A minibinder against the ATP synthase epsilon chain

The starting design is a 68-residue minibinder that lays two helices across the beta strands and neighbouring loops of its target, the ATP synthase epsilon chain from Chelativorans sp.

Target sequence: MAKTFTFELVSPERLLLSEEVEQVVIPGTEGEMTVMAEHAPVMTGIKPGVITVVRAGSEREQFVVFGGFADITPDGCRLLAESATRVKELDRADLARRIEEVRAEVQGARDHETRTKAEEFLGQLTTLEGALLPA

Starting design: SVLARFRKDLNELKDFLEKYGTDSPKNLRIARKMFNKIIALAEEHRALKAIEKAGGPGAAEAKKLLNQ

Backbone model:
Amino acid sequence: MAKTFTFELVSPERLLLSEEVEQVVIPGTEGEMTVMAEHAPVMTGIKPGVITVVRAGSEREQFVVFGGFADITPDGCRLLAESATRVKELDRADLARRIEEVRAEVQGARDHETRTKAEEFLGQLTTLEGALLPA
Amino acid sequence: SVLARFRKDLNELKDFLEKYGTDSPKNLRIARKMFNKIIALAEEHRALKAIEKAGGPGAAEAKKLLNQ
Repeated sequence: MAKTFTFELVSPERLLLSEEVEQVVIPGTEGEMTVMAEHAPVMTGIKPGVITVVRAGSEREQFVVFGGFADITPDGCRLLAESATRVKELDRADLARRIEEVRAEVQGARDHETRTKAEEFLGQLTTLEGALLPA
Repeated sequence: SVLARFRKDLNELKDFLEKYGTDSPKNLRIARKMFNKIIALAEEHRALKAIEKAGGPGAAEAKKLLNQ
């Protein structure tokens, strides 16, 4: 039997997931991380991207997140996400609207540093949108 | 320790979400405040770890705070 650990995905709006899983792939700020049972303790930031959860029997489910933090321990992984959605529930029009809001922030930026940060975030969102399968 | 507070506050947020939900604007505001507090603890922990790893002024105090 593959070892499992508790994975929890929490946003301000709801507890999206709380269950035993075999593996989670997370978009860490310092690089993609694969988390399995008995992973060394670490806390990492989460950049916008896709979380892939692997359950027993190699069943996979994906979630889109827009930033947050993960507390990883040997027993579990608790991911706090500013905004999170199951990919199968994702409203593509809402994602497109979010992207246009960030484009407006880029155009309205008052200085170079603010514009550069908004451009980075926009790039992450558009890359995410492009990685999703057609509806 | 900062991690102990983080985990305690996280459990409280989970209990709140399960018991009350966030359909009302009031409950959503409460949950967001709880969430923001937890994020601030995560940021504090990361900052203390960076100070500890740097080994300069404040490293001993950071190590103490991380281990409380």

On the binder's first helix, Phe6, Leu10 and Leu13 cover a largely nonpolar patch that includes target Met43, Leu80 and Val10, while binder Arg7 and Lys14 form salt bridges with target Asp71 and Glu8. On the second helix, Arg32 pairs with target Glu13 and Glu82, Phe35 lies between target Pro12 and the stretch from Leu80 to Glu82, and the following turns rest on target Phe69 and Met43. All structures and outcomes here are computed predictions, and none comes from an experiment.

Mutating binder Phe6 to Trp and Ala31 to Val sends predicted binding sharply downward. Phe6 sits against target Met43, Asp71 and Leu80, and Ala31 only grazes target Pro12. The variant cannot be placed reliably on the target, so there are no new contacts to interpret. Either larger side chain may crowd the interface. The starting design remains the running best.

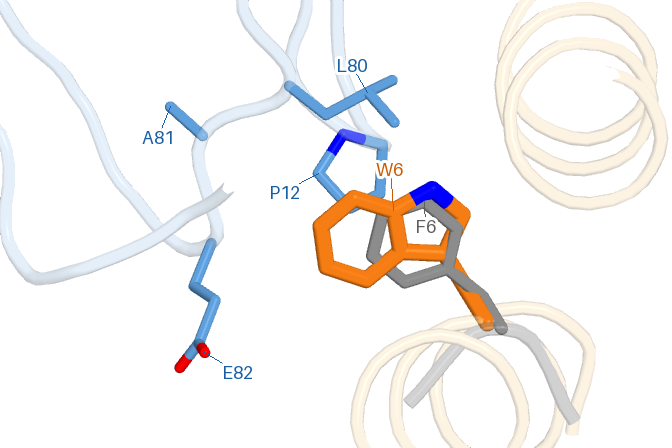
Phe6 to Trp, with the old binder laid onto the new pose, showing the old side chain in gray, the new one in orange and target Pro12, Leu80, Ala81 and Glu82 in blue. In every panel, a dashed line is a polar contact in that particular model; only those that persist from model to model count as bonds in the text.

The variant with His45 to Tyr and Lys49 to Gln has an estimated affinity slightly higher than that of the running best. Tyr45 lies on target Met43 as the histidine does, and Gln49 brushes the same methionine, whereas the lysine has no lasting contact. Binder Arg46 also comes to rest against target Met43 and hydrogen bonds to its backbone. A closer fit around this methionine may explain the small gain, and both mutations are carried forward.

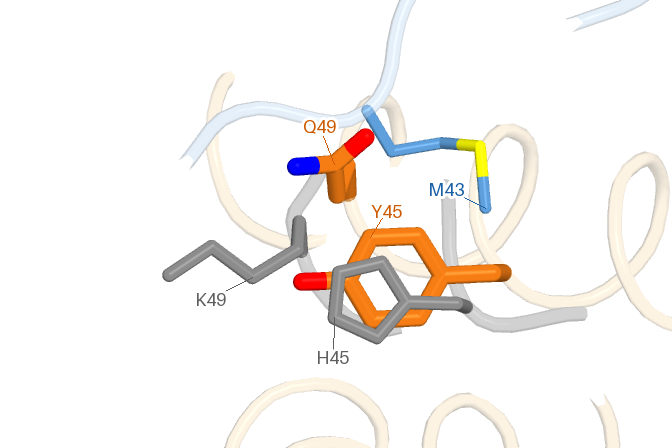
His45 to Tyr and Lys49 to Gln, with target Met43.

When Ile38 to Val and Leu41 to Asp are applied, binding is expected to stay about the same. The shorter valine still reaches target Leu80, and binder position 41 makes no consistent contact with either side chain, which probably explains why a charge is tolerated there. Neither mutation is kept.

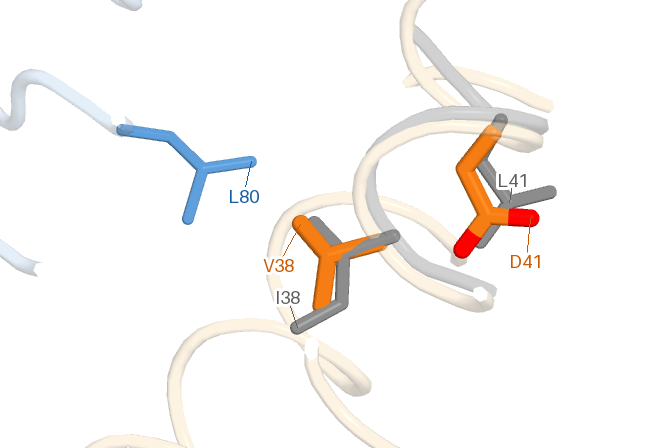
Ile38 to Val and Leu41 to Asp, with target Leu80.

Should the binder carry Leu10 to Ser and Leu13 to Val, its affinity is predicted to fall. Leu10 spans target Val10, Arg78 and Leu80, but the small, polar serine keeps only Arg78. Binder Val13 scarcely reaches target Val10, against which the leucine rests. Together the mutations seem to leave this nonpolar patch poorly covered, and the running best stands.

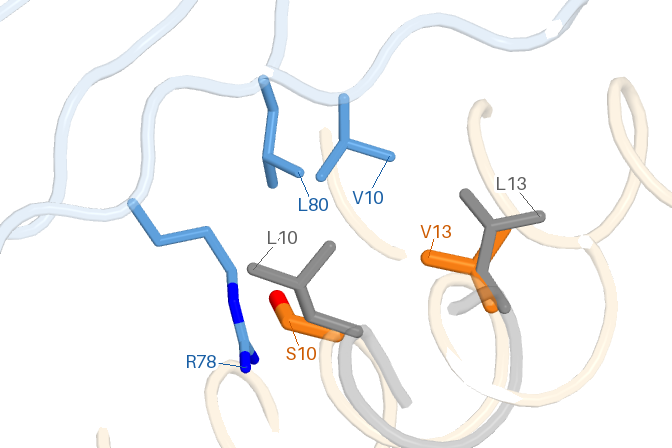
Leu10 to Ser and Leu13 to Val, with target Val10, Arg78 and Leu80.

After Arg7 to Tyr and Gln49 to Lys, the binder shows a large loss in modelled affinity. No trustworthy bound arrangement emerges, but a neutral tyrosine cannot replace the salt bridge from Arg7 to target Asp71. That is the likelier cause, since Gln49 only skims target Met43 and lysine is the starting residue at that position. Both mutations are dropped.

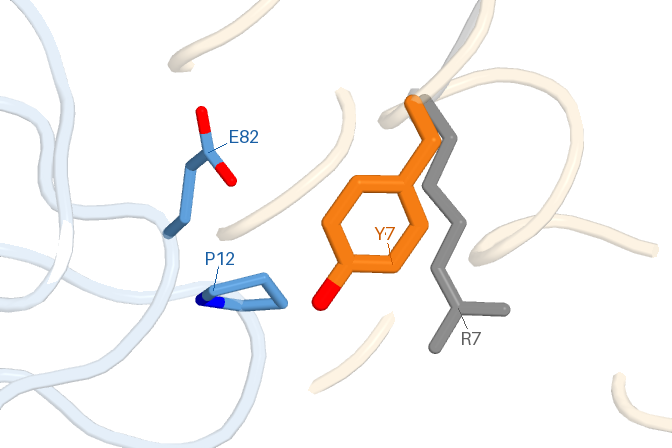
Arg7 to Tyr, with the old binder laid onto the new pose and target Pro12 and Glu82 drawn.

The variant combining Leu28 to Asn and Ile38 to Trp loses much of its predicted affinity. In the running best, Leu28 leans on target Glu13 and Ile38 on target Leu80, while the variant's placement is too uncertain to assign contacts. The bulky indole may not fit over Leu80, or the polar asparagine may pack less well than leucine. Neither is retained.

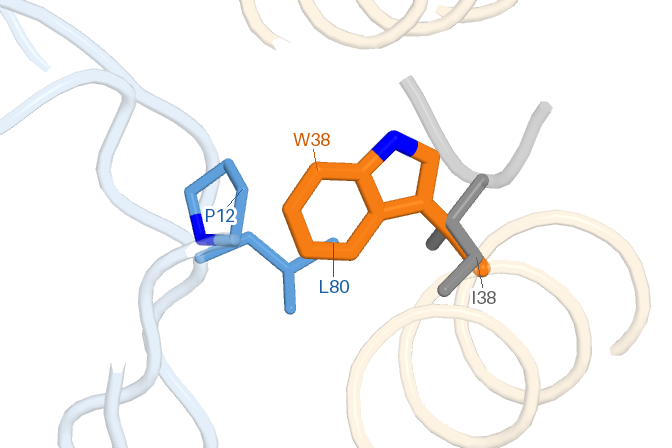
Ile38 to Trp, with target Pro12 and Leu80.

With Leu10 to Phe, Leu17 to Ile and Phe35 to Tyr, predicted binding moves upward. Phe10 keeps the leucine's contacts with target Val10, Arg78 and Leu80 and adds Glu8 and Leu79, suggesting that a broad ring suits this strand surface. Ile17 stays on target Arg14 and also meets Pro12. Tyr35 gives up target Ser11 but holds the ring's other contacts and adds a hydrogen bond to the backbone of target Glu82. The gain cannot be assigned to one mutation, and all three enter the running best.

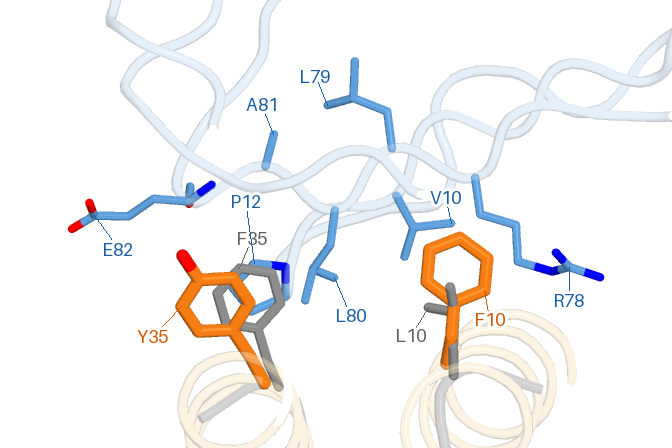
Phe35 to Tyr and Leu10 to Phe, with target Val10, Pro12 and Arg78 through Glu82.

The variant with Ile38 to Leu, Arg46 to Val and Gly58 to Ala has an estimated affinity close to that of the running best. Leu38 still covers target Leu80, and binder position 58 lies in a loop with no stable target contact. Val46 stays against target Met43 and Phe69 but loses the arginine's salt bridge to target Glu30 and its hydrogen bond to the Met43 backbone. Binder Gln49 now bonds to that backbone, which may compensate. The mutations are not adopted.

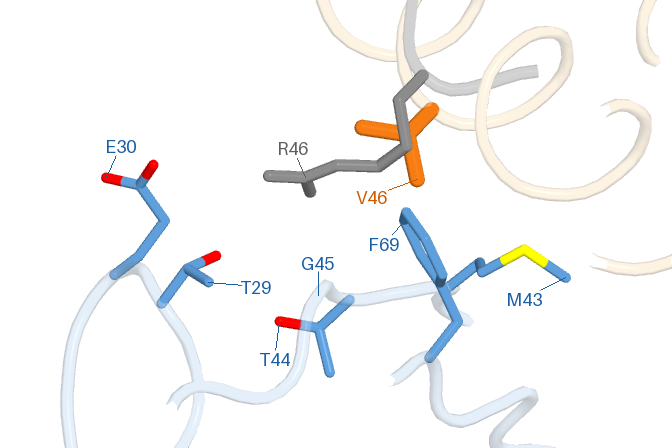
Arg46 to Val, with target Thr29, Glu30, Met43, Thr44, Gly45 and Phe69.

When Phe6 to Asp, Thr22 to Arg and Arg46 to Met are applied, binding is predicted to weaken greatly. Asp6 hardly reaches target Met43 and puts a negative charge where the phenyl ring lies against target Asp71. Arg22 keeps the threonine's contacts with target Glu13 but brings a positive charge near target Arg14. Met46 loses the same polar contacts as the tolerated valine, so suspicion falls mainly on the other two mutations. The running best is unchanged.

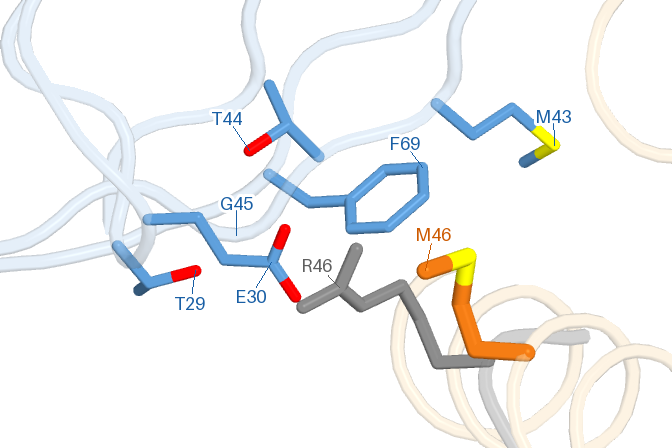
Arg46 to Met, with target Thr29, Glu30, Met43, Thr44, Gly45 and Phe69.

Should the binder carry Ala42 to Val and Tyr45 to Trp, its computed affinity falls. Val42 stays on target Phe69, and Trp45 reaches Phe69 as well as target Met43. At the other end of the interface, however, binder Ile17 and Ala31 lose target Pro12, and binder Thr22 no longer packs against target Glu13. The added bulk may tilt the binder away from that loop. Neither mutation is kept.

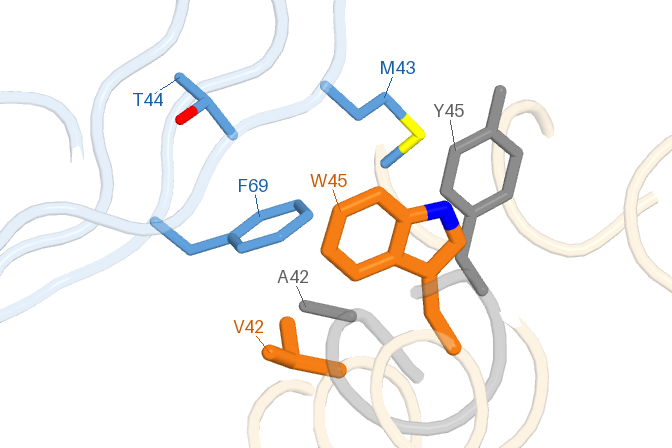
Tyr45 to Trp and Ala42 to Val, with target Met43, Thr44 and Phe69.

After Ile39 to Lys and Glu44 to Val, the binder shows a slight gain in predicted affinity. Lys39 gives up the isoleucine's contact with target Leu80 but still lies on target Phe69, presumably through its long carbon chain. Binder position 44 has no regular contact before or after, and binder Arg46 newly touches target Thr44. These contacts do not clearly explain the gain. Both mutations join the running best.

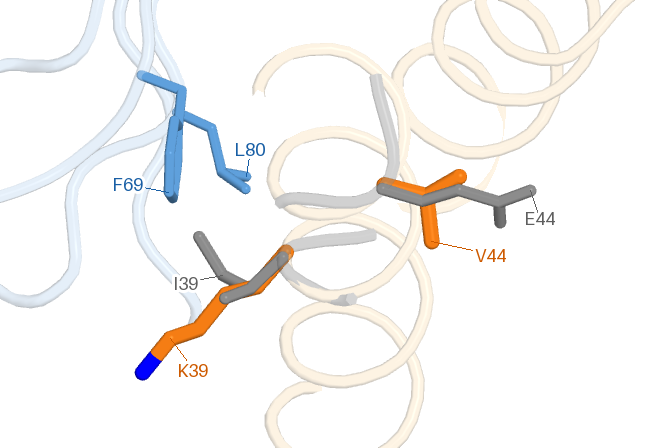
Ile39 to Lys and Glu44 to Val, with target Phe69 and Leu80.

The variant with Arg7 to Tyr and Tyr35 to Phe loses a great deal of modelled affinity. Phe35 rests on the same target residues as the tyrosine it replaces. Tyr7 still touches target Arg78 but loses both the packing and the salt bridge with target Asp71. Phe35 is tolerated in earlier designs and both variants bearing Tyr7 fare far worse, which points to the loss of Arg7, although it is never changed alone. The running best stands.

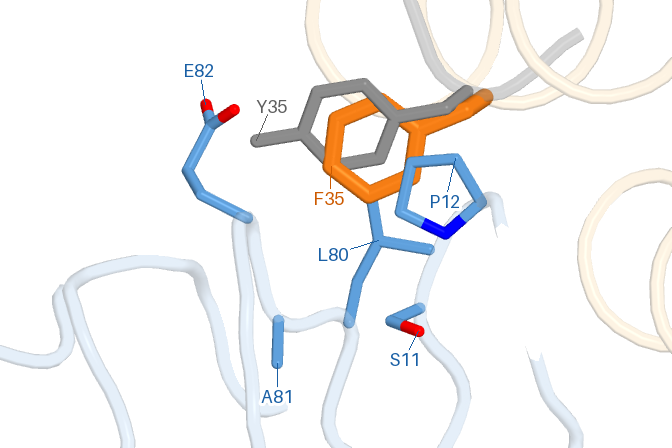
Tyr35 to Phe, with target Ser11, Pro12, Leu80, Ala81 and Glu82.

Mutating Tyr35 to His and Gln49 to Leu shifts predicted binding downward. His35 keeps contact with target Pro12, Leu80, Ala81 and Glu82, and even hydrogen bonds to the Ala81 backbone. Leu49 loses the glutamine's light touch on target Met43, and binder Arg46 loses a hydrogen bond to target Thr29 and its packing on Thr44. Either the smaller, more polar ring or the loosening around Arg46 could be responsible. Both mutations are dropped.

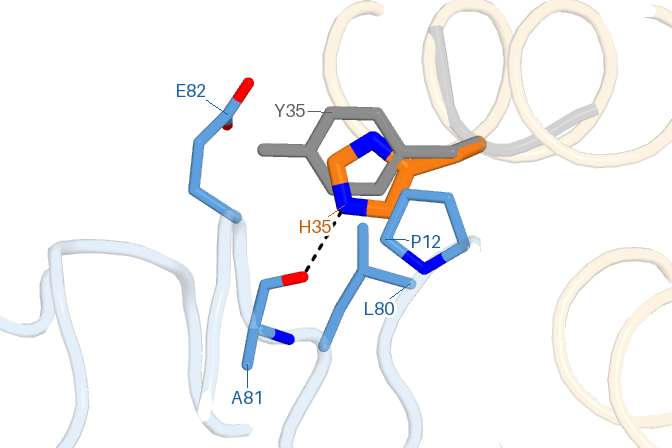
Tyr35 to His, with target Pro12, Leu80, Ala81 and Glu82.

The variant with Arg32 to Ile and Tyr35 to Asp has an estimated affinity lower than that of the running best. Ile32 loses the salt bridge to target Glu13 and only grazes target Pro12. Asp35 keeps Pro12 but no longer reaches target Leu80, Ala81 or Glu82. Removing a positive charge and adding a negative one probably suits this acidic region poorly, as does losing the ring. Neither mutation is carried forward.

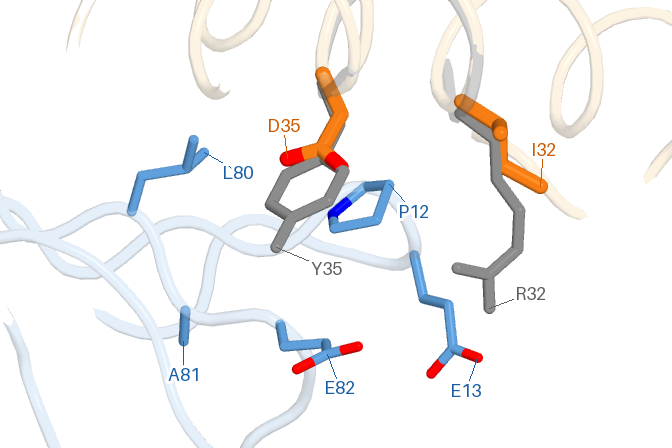
Tyr35 to Asp and Arg32 to Ile, with target Pro12, Glu13, Leu80, Ala81 and Glu82.

The best design overall carries Leu10 to Phe, Leu17 to Ile, Phe35 to Tyr, Ile39 to Lys, Glu44 to Val, His45 to Tyr and Lys49 to Gln. It is predicted to bind far better than the starting design, and its interface is modelled with confidence.

Final design: SVLARFRKDFNELKDFIEKYGTDSPKNLRIARKMYNKIKALAEVYRALQAIEKAGGPGAAEAKKLLNQ

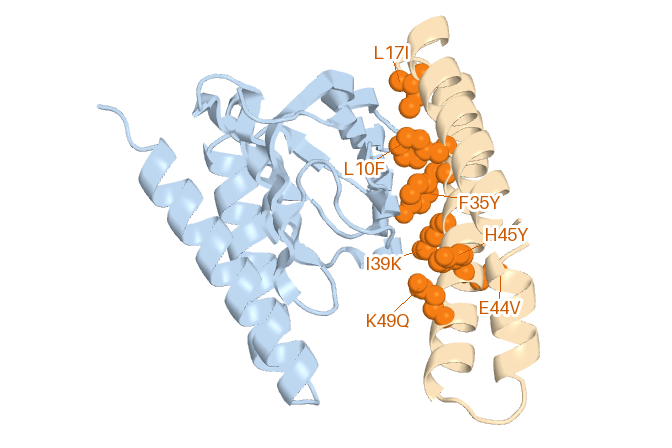
The whole final complex, with the target in pale blue, the binder in pale orange and the side chains that differ from the start as orange spheres.

Against this target, the predictions favor an interface built on aromatic rings: binder Phe6 and Tyr45 on target Met43, binder Phe10 over target Val10 and Leu80, and binder Tyr35 between target Pro12 and Glu82. Aliphatic side chains fill in around them, with leucine at binder position 13 and isoleucine, leucine or valine at 38. The predictions also favor keeping positive charges opposite the target's acids, above all binder Arg7 facing target Asp71, along with binder Lys14 and Arg32 facing target Glu8 and Glu13. Binder position 46 accepts arginine or valine, and positions 41, 44 and 58 tolerate the changes tried.

Because the mutations come in groups, what to avoid is inferred. The predictions disfavor variants with tryptophan at binder position 6, 38 or 45, with small or acidic side chains at 6, 10 or 35, with a positive charge at 22 beside target Arg14, or without the arginine at binder position 7 or 32.